Substitutions in a minibinder against a Pseudonocardia PE domain-containing protein

A histidine, able both to pack against other side chains and to form hydrogen bonds, lay beside a hydrophobic patch on the helical surface of the target, a PE domain-containing protein from Pseudonocardia. An 86-residue minibinder was modelled against this site. All structures and effects on binding described here were inferred by computation, and none was observed experimentally.

Target sequence: MSMTPEQQRSIDELVAQINVDNVLQVAALLRRQADQMERALVKADRELRVEPLGADPVSRDAAESFRPKIRRILDLHWAHCEEVRSAVEALRRCAFDYGFTDTDLDASFRRLTGE

Starting binder: MKEEVESIKEFANMIIKDLEENARAAKETDYEVLRFVKKAYVHNGKFALEKFKLYVESAKERGISEEDLKELEKLVKKIEKILKEA

The two are predicted to dock like this:
């Protein structure tokens, strides 16, 4: 997926503010936020296509009444999730330039999410 | 219906927990990058709130008790306050 010029500028501005002391923490925070959004989007997509599965808080009968409302909001939010994923990838490259590894990035992420 | 209300409350509590954790982590982050981080989690919270409101609306249409509806609406206001203050 291609980024708009505005999205690319926003990511470039983020990268310009990153340094060796904050890159792992900021990458972990943004990765977590992207994971949270993707989980919510995948669940909402599932509700649009098929009968609700598992821990859905809304009954099957009610799903039909809100399905069109959810579809309208999904289009806006997938682009946001992808923008955040692109920012995480840019920060991963910054971390490599600073001498960090994927192991360092994963450790920082696990510390944030595994508490 | 009570089981559904509890599931809806659990969803709202998850939203609150995620927002509070992200807000705390953002305060620990360098201010130069805070704008992007804040934008991302505020956006996530607004999407989740929109979805929570639809669940509350659906429960209301199916005959949720007045007491349970008041509890769900309090959770809406709590999430809105967290987002406004973020």
């Amino acid at each position: 997926m291609s980024m708009t010029p505005e999205q690319q500028r926003s990511i470039d501005e983020l990268v310009a503010q990153i340094n060796v002391d904050n890159v792992l923490q900021v990458a972990a925070l943004l990765r977590r936020q992207a994971d949270q959004m993707e989980r919510a989007l995948v669940k909402a997509d599932r509700e649009l296509r098929v009968e609700p599965l598992g821990a859905d808080p809304v009954s099957r009968d009610a799903a039909e009444s809100f399905r069109p409302k959810i579809r309208r909001i999904l289009d806006l939010h997938w682009a946001h999730c992808e923008e955040v994923r692109s920012a995480v990838e840019a920060l991963r490259r910054c971390a490599f330039d600073y001498g960090f590894t994927d192991t360092d990035l994963d450790a920082s992420f696990r510390r944030l999410t595994g508490e | 219906m009570k089981e559904e209300v509890e599931s809806i409350k659990e969803f709202a509590n998850m939203i609150i927990k995620d927002l509070e954790e992200n807000a705390r982590a953002a305060k620990e982050t360098d201010y130069e990058v805070l704008r992007f981080v804040k934008k991302a989690y505020v956006h996530n919270g607004k999407f989740a709130l929109e979805k929570f409101k639809l669940y509350v609306e659906s429960a209301k249409e199916r005959g949720i008790s007045e007491e349970d509806l008041k509890e769900l609406e309090k959770l809406v206001k709590k999430i809105e306050k967290i987002l406004k203050e973020a």

That histidine was the target's His77. From the binder's second helix, His43 hydrogen-bonded to it, while Phe47 lay against it and the adjoining patch. Along the same binder helix, Phe36 met a patch around target Leu14 and Leu30, and Leu54 rested near target Phe66. The binder's first helix added polar contacts with target Arg32 and Gln36. Each mutant was made from, and compared with, the running best, initially this starting design.

The mutant D30G+F36L+L54A gave a large predicted loss. Binder Phe36 had packed against target Ser10, Leu14, Leu30 and Ala87, and binder Leu54 against target Phe66, Lys69 and Ile70, whereas Asp30, in a binder loop, only grazed the target. The mutant could not be placed reliably. Shrinking both hydrophobic side chains probably removed useful packing, although no single substitution could be blamed.

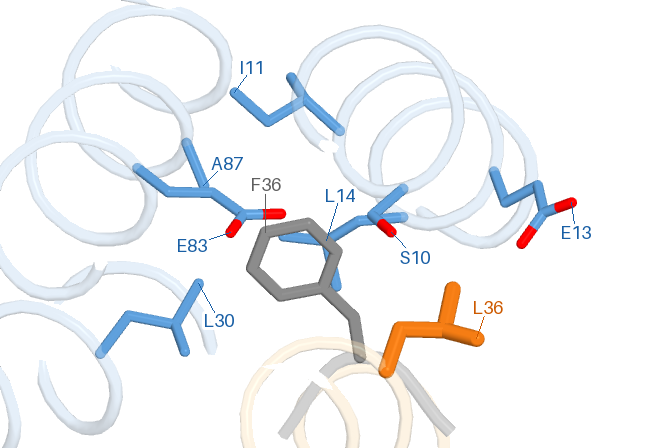
F36L near target Leu14, Leu30 and Ala87, with the old side chain in gray, the new one in orange and target residues in blue. Each close-up shows one of several predicted models, with close polar atoms joined by dashes; the text counts only contacts that most of the models share.

E4Q+E32Y+E57R left predicted binding essentially unchanged and was not kept. Binder Gln4 settled against target Val58, and binder Arg57 brushed target Phe66. At binder position 32, tyrosine preserved the packing against target Gln17 but not the backbone hydrogen bond. The salt bridge from binder Lys51 to target Glu47 also disappeared, so small benefits and costs may have cancelled.

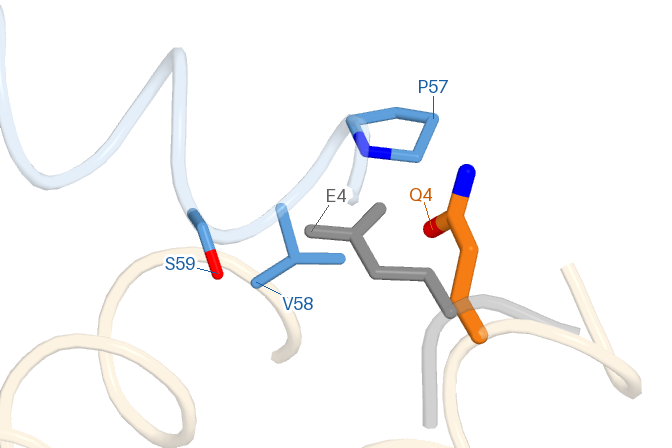
E4Q beside target Pro57, Val58 and Ser59.

D18E produced a predicted gain and became the running best. In the binder's first helix, Asp18 had scarcely reached target Gln36, and the glutamate, with the same charge and one more methylene group, made no lasting contact. Elsewhere, binder Phe36 picked up target Ile11 while binder Val33 lost target Leu14. The contacts did not explain the gain, though glutamate's greater preference for helices may have contributed.

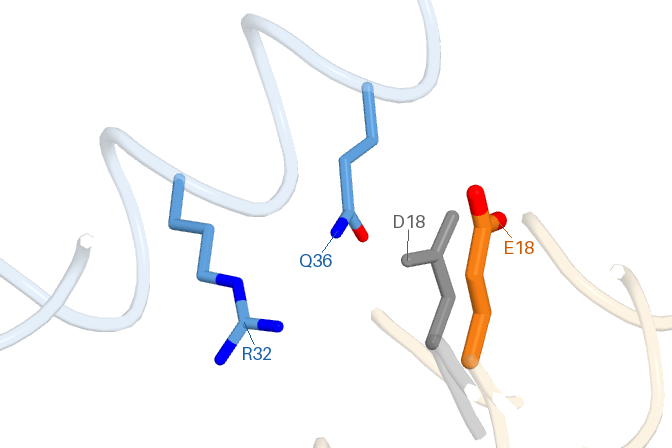
D18E with target Arg32 and Gln36.

With F47V came a large predicted loss. The binder's phenyl ring had nestled among target Met37, Ala40, Leu41, Ile73, Leu74 and His77, and without it no dependable complex emerged. Valine is also hydrophobic, but it is short and branched near the backbone, so it probably could not span this broad patch.

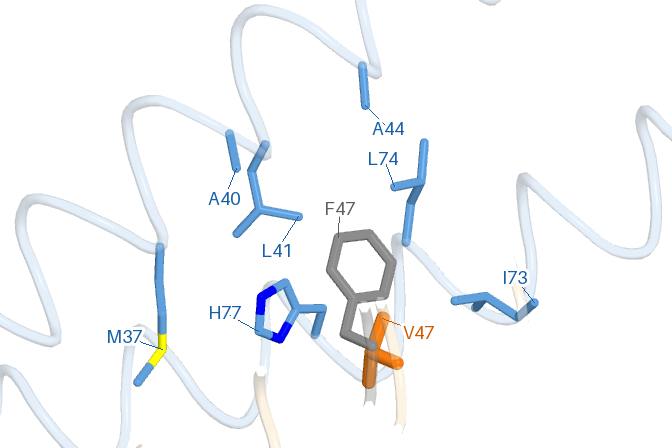
F47V among target Met37, Leu41, Ile73, Leu74 and His77.

E28Y+L54V+E57K also brought a large predicted loss. Binder Glu28 and Glu57 had only skimmed target Gln25 and Lys69, respectively, while binder Leu54 had lain against target Phe66 and Ile70. The mutant's position was uncertain. Valine's shorter reach and a new positive charge near target Lys69 were both plausible causes, but neither was separated from the change at position 28.

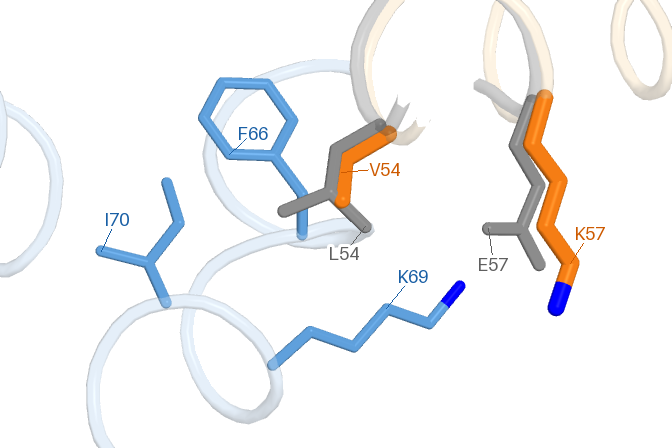
L54V and E57K overlaid on the earlier pose, near target Phe66, Lys69 and Ile70.

For T29V+Y55F+E61R, the predicted loss was large. Phenylalanine lacked the hydroxyl group of binder Tyr55, which had hydrogen-bonded to target Glu47. The binder's loop residue Thr29 had lightly touched target Gln25, Val26 and Leu29, and binder Glu61 had no stable partner. Without a trustworthy model of the new complex, the cause remained unresolved.

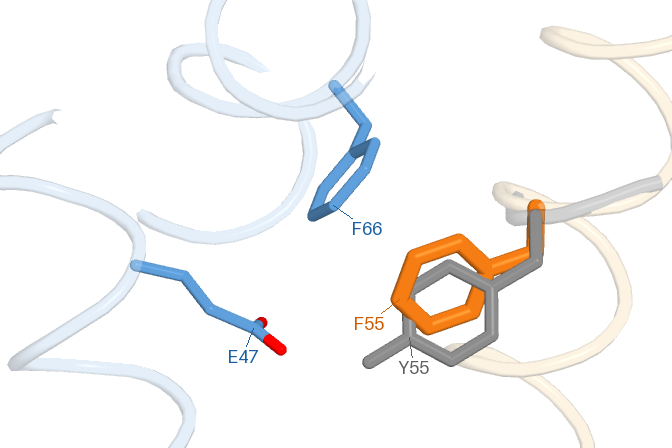
Y55F overlaid on the earlier pose, with target Glu47 and Phe66.

V33P+A40P+N44H led to a large predicted loss. All three positions lay in the binder's second helix, where Val33 had met target Gln17 and Val26, Ala40 target Gln33, and Asn44 target Met37. No convincing arrangement was found for the mutant. Proline cannot donate the backbone hydrogen bond that a helix requires, so two prolines probably distorted this one and obscured any effect of the histidine.

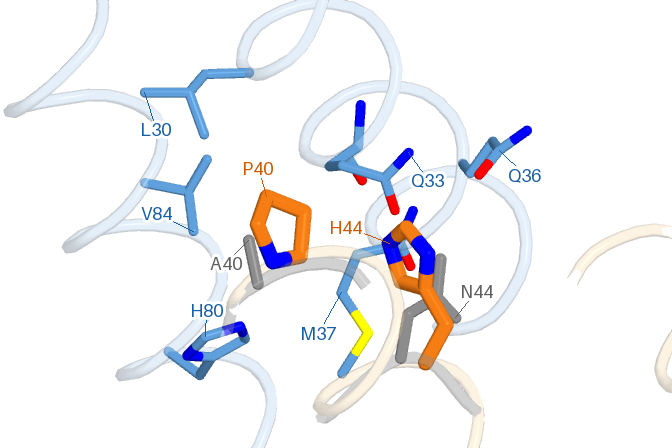
N44H and A40P overlaid on the earlier pose, facing target Gln33, Met37 and His80.

R62I resulted in a predicted loss. Arg62, late in the binder's second helix, had leaned against target Val58, whereas isoleucine found no steady partner. Packing also lapsed between binder Phe47 and target Leu74, and between binder Glu50 and target Ile73. The long, flexible arginine may have helped to seat this end of the helix.

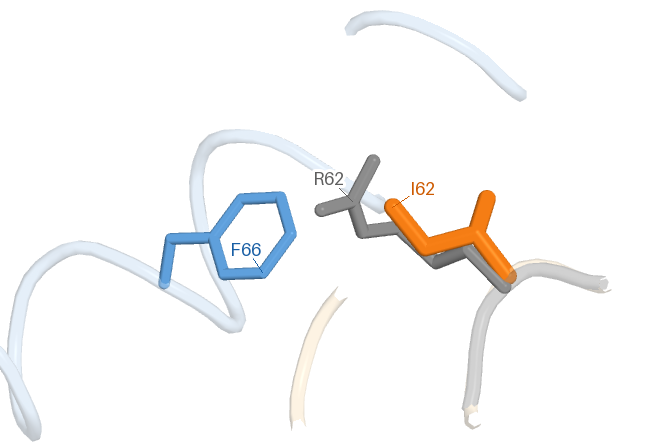
R62I near target Phe66, with the old binder overlaid on the new pose.

H43F likewise gave a predicted loss. Binder His43 had packed against target Met37, His77 and His80 and hydrogen-bonded to His77, but phenylalanine retained only the contact with His80. Hydrogen bonds from binder Asn22 to target Gln33 and from binder Glu50 to target His77 vanished too. A ring with polar nitrogens apparently suited these target histidines better than a hydrocarbon ring.

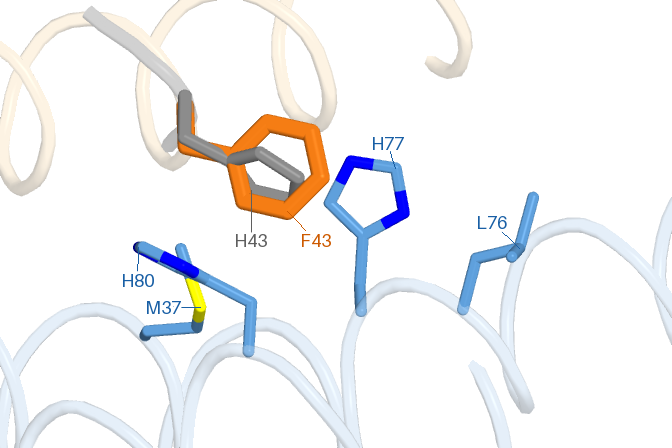
H43F beside target Met37, His77 and His80.

F36Y was about neutral for predicted binding and was not carried forward. The binder's tyrosine kept most of the old packing, apart from target Ile11, and added a hydrogen bond to target Glu83. Meanwhile, binder Glu21 lost its salt bridge to target Arg32. The patch seemed to accommodate either ring, and the added hydrogen bond brought no net advantage.

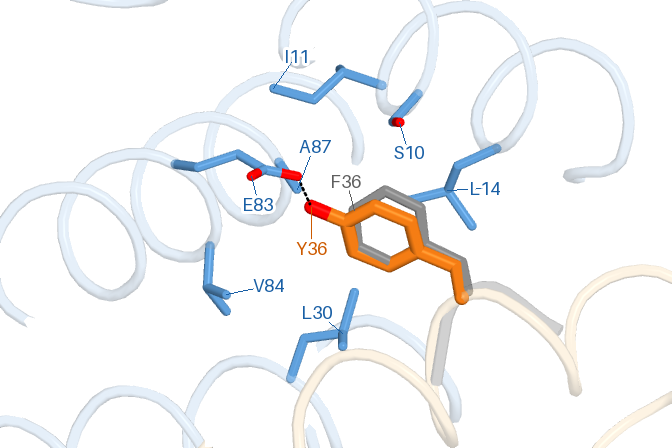
F36Y among target Ser10, Leu14, Leu30, Glu83 and Ala87.

T29S+A40E+K51G incurred a large predicted loss. Binder Ala40 had sat against target Gln33 and binder Lys51 against target Ala44, while binder Thr29 was peripheral. The mutant had no well-defined placement. Glutamate may have been too bulky for the alanine's space, and glycine may have loosened the helix, but neither was tested alone.

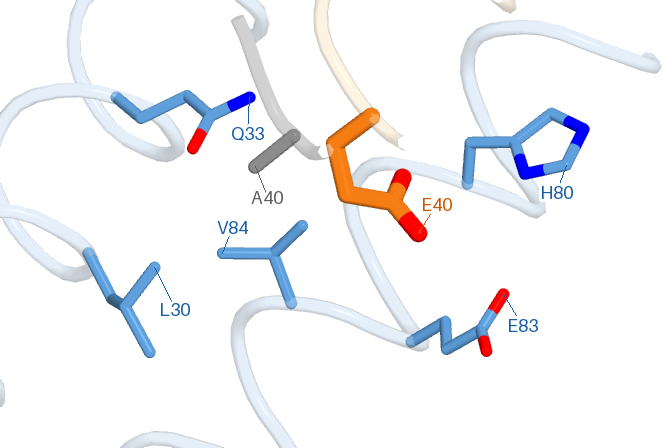
A40E with target Leu30, Gln33, His80 and Glu83.

E28F by itself caused a large predicted loss. Glu28, in the binder's first helix, had made only glancing contact with target Gln25, so the contacts did not explain why the complex became uncertain. The result did suggest that the aromatic substitution here could have contributed to the earlier loss with E28Y+L54V+E57K.

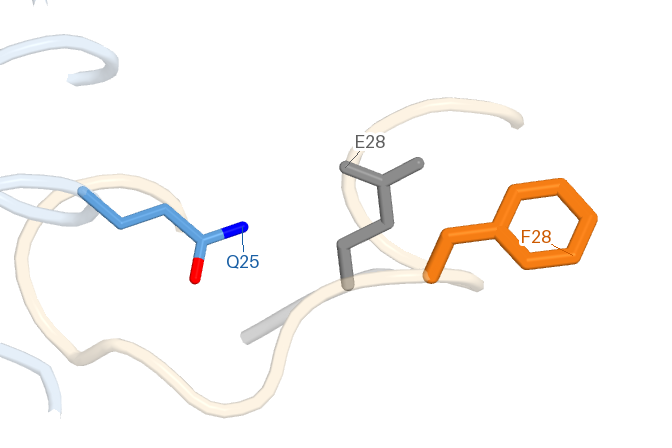
E28F overlaid on the earlier pose, beside target Gln25.

F47H ended in a large predicted loss. Histidine kept a ring where binder Phe47 had covered the patch around target Leu41, Ile73 and Leu74, yet no reliable complex was obtained. Taken with F47V, this implied that the position needed size and hydrophobicity together, since neither a small nonpolar group nor a polar ring sufficed.

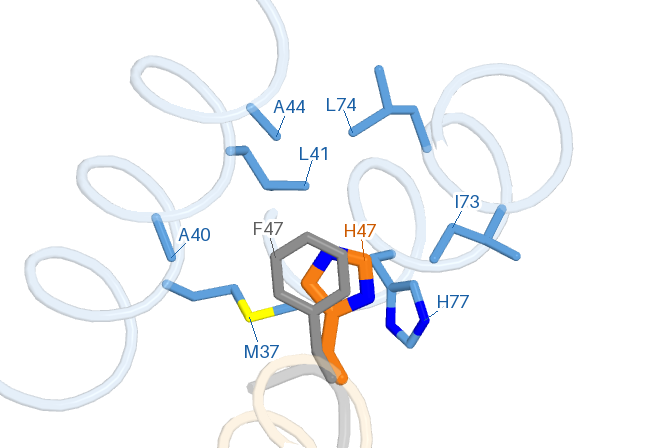
F47H overlaid on the earlier pose, among target Met37, Leu41, Ile73 and Leu74.

For R62F, the outcome was a large predicted loss. Binder Arg62 had contacted target Val58, and the contacts of its replacement could not be established. Both hydrophobic residues tried here had now fared worse than arginine, suggesting that charge or flexibility mattered despite the nonpolar partner.

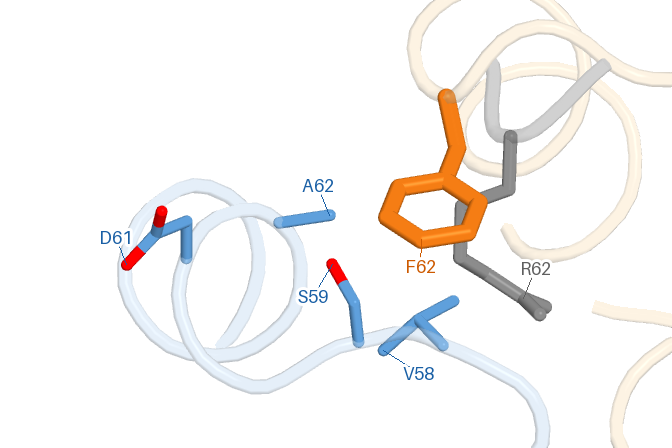
R62F near target Val58, Ser59, Asp61 and Ala62.

E32T+N44L+E50L produced a large predicted loss. Binder Glu32 had rested on target Gln17 and binder Asn44 on target Met37, while binder Glu50 had packed against target Ile73 and hydrogen-bonded to target His77. The mutant did not settle into a credible pose. Removing polar groups near the target's histidines may have been costly, although the individual effects were unknown.

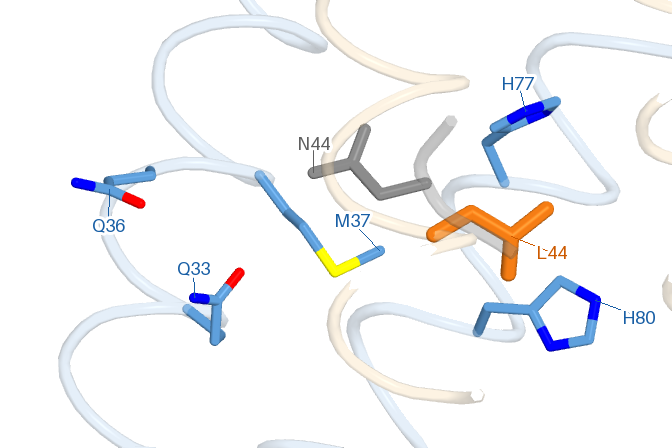
N44L facing target Gln33, Met37, His77 and His80.

N44H+L54Y+Y55F yielded a large predicted gain, and these substitutions joined D18E in the running best. Binder His44 kept the asparagine's contact with target Met37 and added both packing and a hydrogen bond to target His77. Binder Tyr54 covered target Phe66 and Ile70, as leucine had, and also reached target Lys69. Binder Phe55 gave up the hydrogen bond to target Glu47 and had no steady partner.

The binder also shifted. Its Glu18 now lay against target Gln36 and formed a salt bridge with target Arg39, while its Val37 and Ala40 lost their packing against target Leu30 and Gln33, respectively. The new rings at positions 44 and 54 offered a plausible explanation, but the credit belonged to the combination. N44H and Y55F had each appeared in a losing mutant, which showed how little such a mutant said about its individual parts.

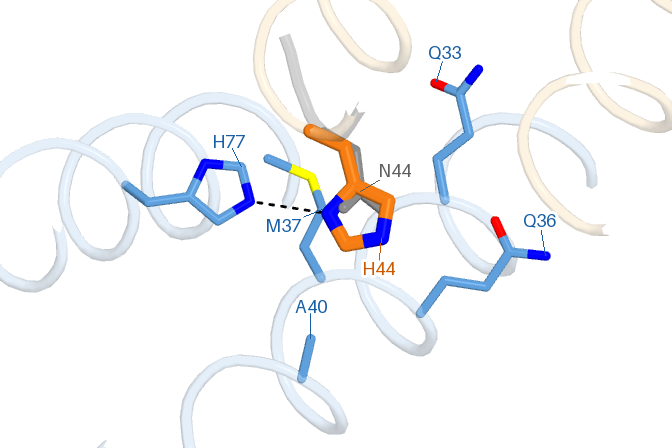
N44H with target Gln33, Gln36, Met37 and His77.

E32H, made on this new background, gave a predicted loss. Binder Glu32 had packed against target Gln17, whereas histidine made a backbone hydrogen bond to it. At target Gln33, binder Ala40 regained its packing but binder Val37 lost a backbone hydrogen bond. The start of the second helix may have been seated less well, although these exchanges offered no clear cause.

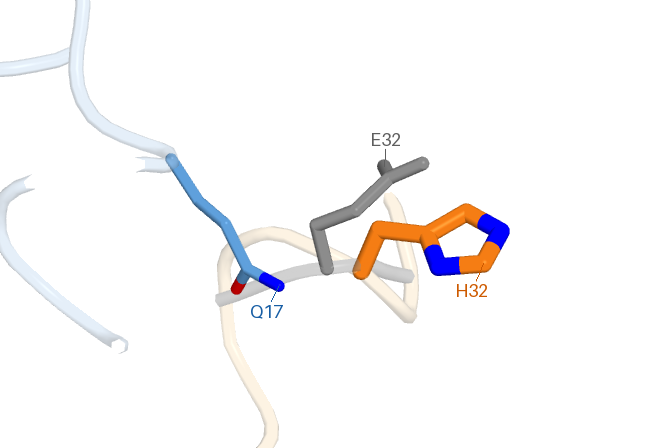
E32H beside target Gln17.

With E21M, the predicted loss was large. Binder Glu21 had formed a salt bridge with target Arg32 and a hydrogen bond with target Gln36, and the mutant could not be positioned with confidence. Methionine has a similar reach but no carboxylate, so it probably left these polar residues without a suitable partner.

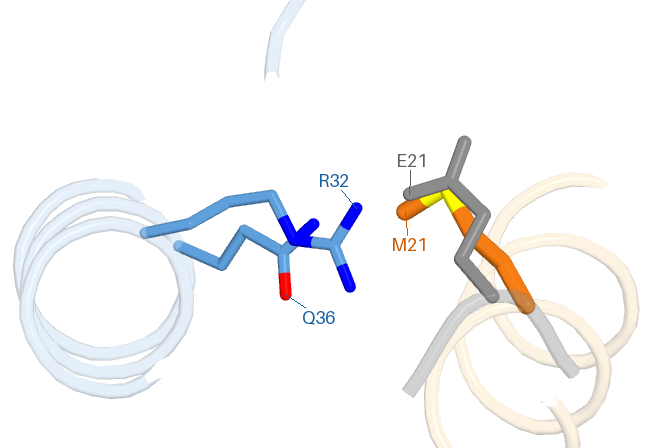
E21M facing target Arg32 and Gln36.

A25G carried a large predicted loss. In the binder's first helix, the methyl group of Ala25 had packed against target Leu29, which glycine hardly reached. New hydrogen bonds, a backbone one between binder Glu21 and target Arg32 and another between binder His43 and target His80, did not compensate. Lost packing and a more flexible helix probably both contributed.

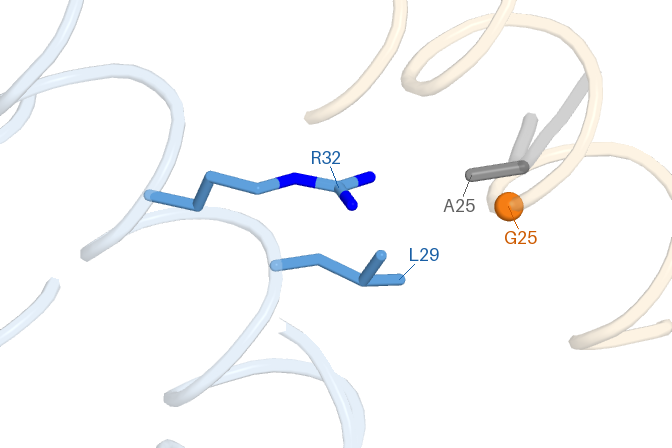
A25G near target Leu29 and Arg32.

The best design overall was therefore D18E+N44H+L54Y+Y55F, which showed a large predicted gain over the start and a confidently modelled interface.

Final binder: MKEEVESIKEFANMIIKELEENARAAKETDYEVLRFVKKAYVHHGKFALEKFKYFVESAKERGISEEDLKELEKLVKKIEKILKEA

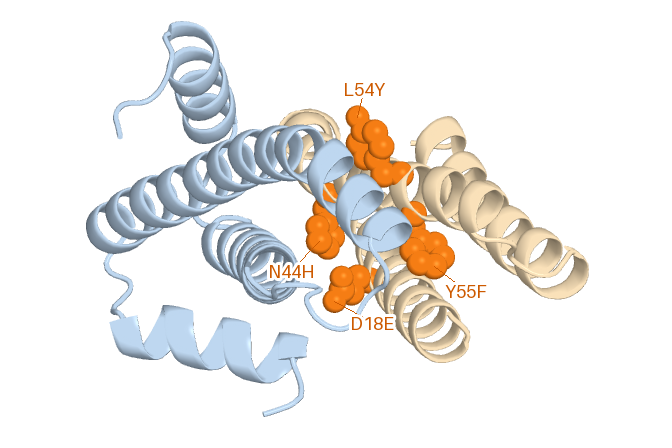
The whole final complex, with the target in pale blue, the binder in pale orange and the side chains that differ from the start as orange spheres.

The predictions favored a binder whose second helix presented large aromatic side chains to the target's hydrophobic patches. The clearest case was binder Phe47, against target Leu41, Ile73 and Leu74. Binder position 36 accepted phenylalanine or tyrosine near target Leu14 and Leu30, and position 54 carried tyrosine against target Phe66, Lys69 and Ile70. Opposite target His77 and His80, the favored design had histidines at binder positions 43 and 44, although the evidence for His44 and Tyr54 came only from a combination.

Around this core, the predictions favored a small alanine at binder position 25 against target Leu29, and complementary charges, above all binder Glu21 opposite target Arg32. In the final model, binder Glu18, Arg35, Lys39 and Lys51 also paired with target Arg39, Glu13, Glu83 and Glu47, respectively. The changes to avoid, on these predictions, were a small or polar side chain at binder position 47, an aromatic one at 28, a hydrophobic one at 21, 43 or 62, histidine at 32, and glycine or proline within the contacting helices.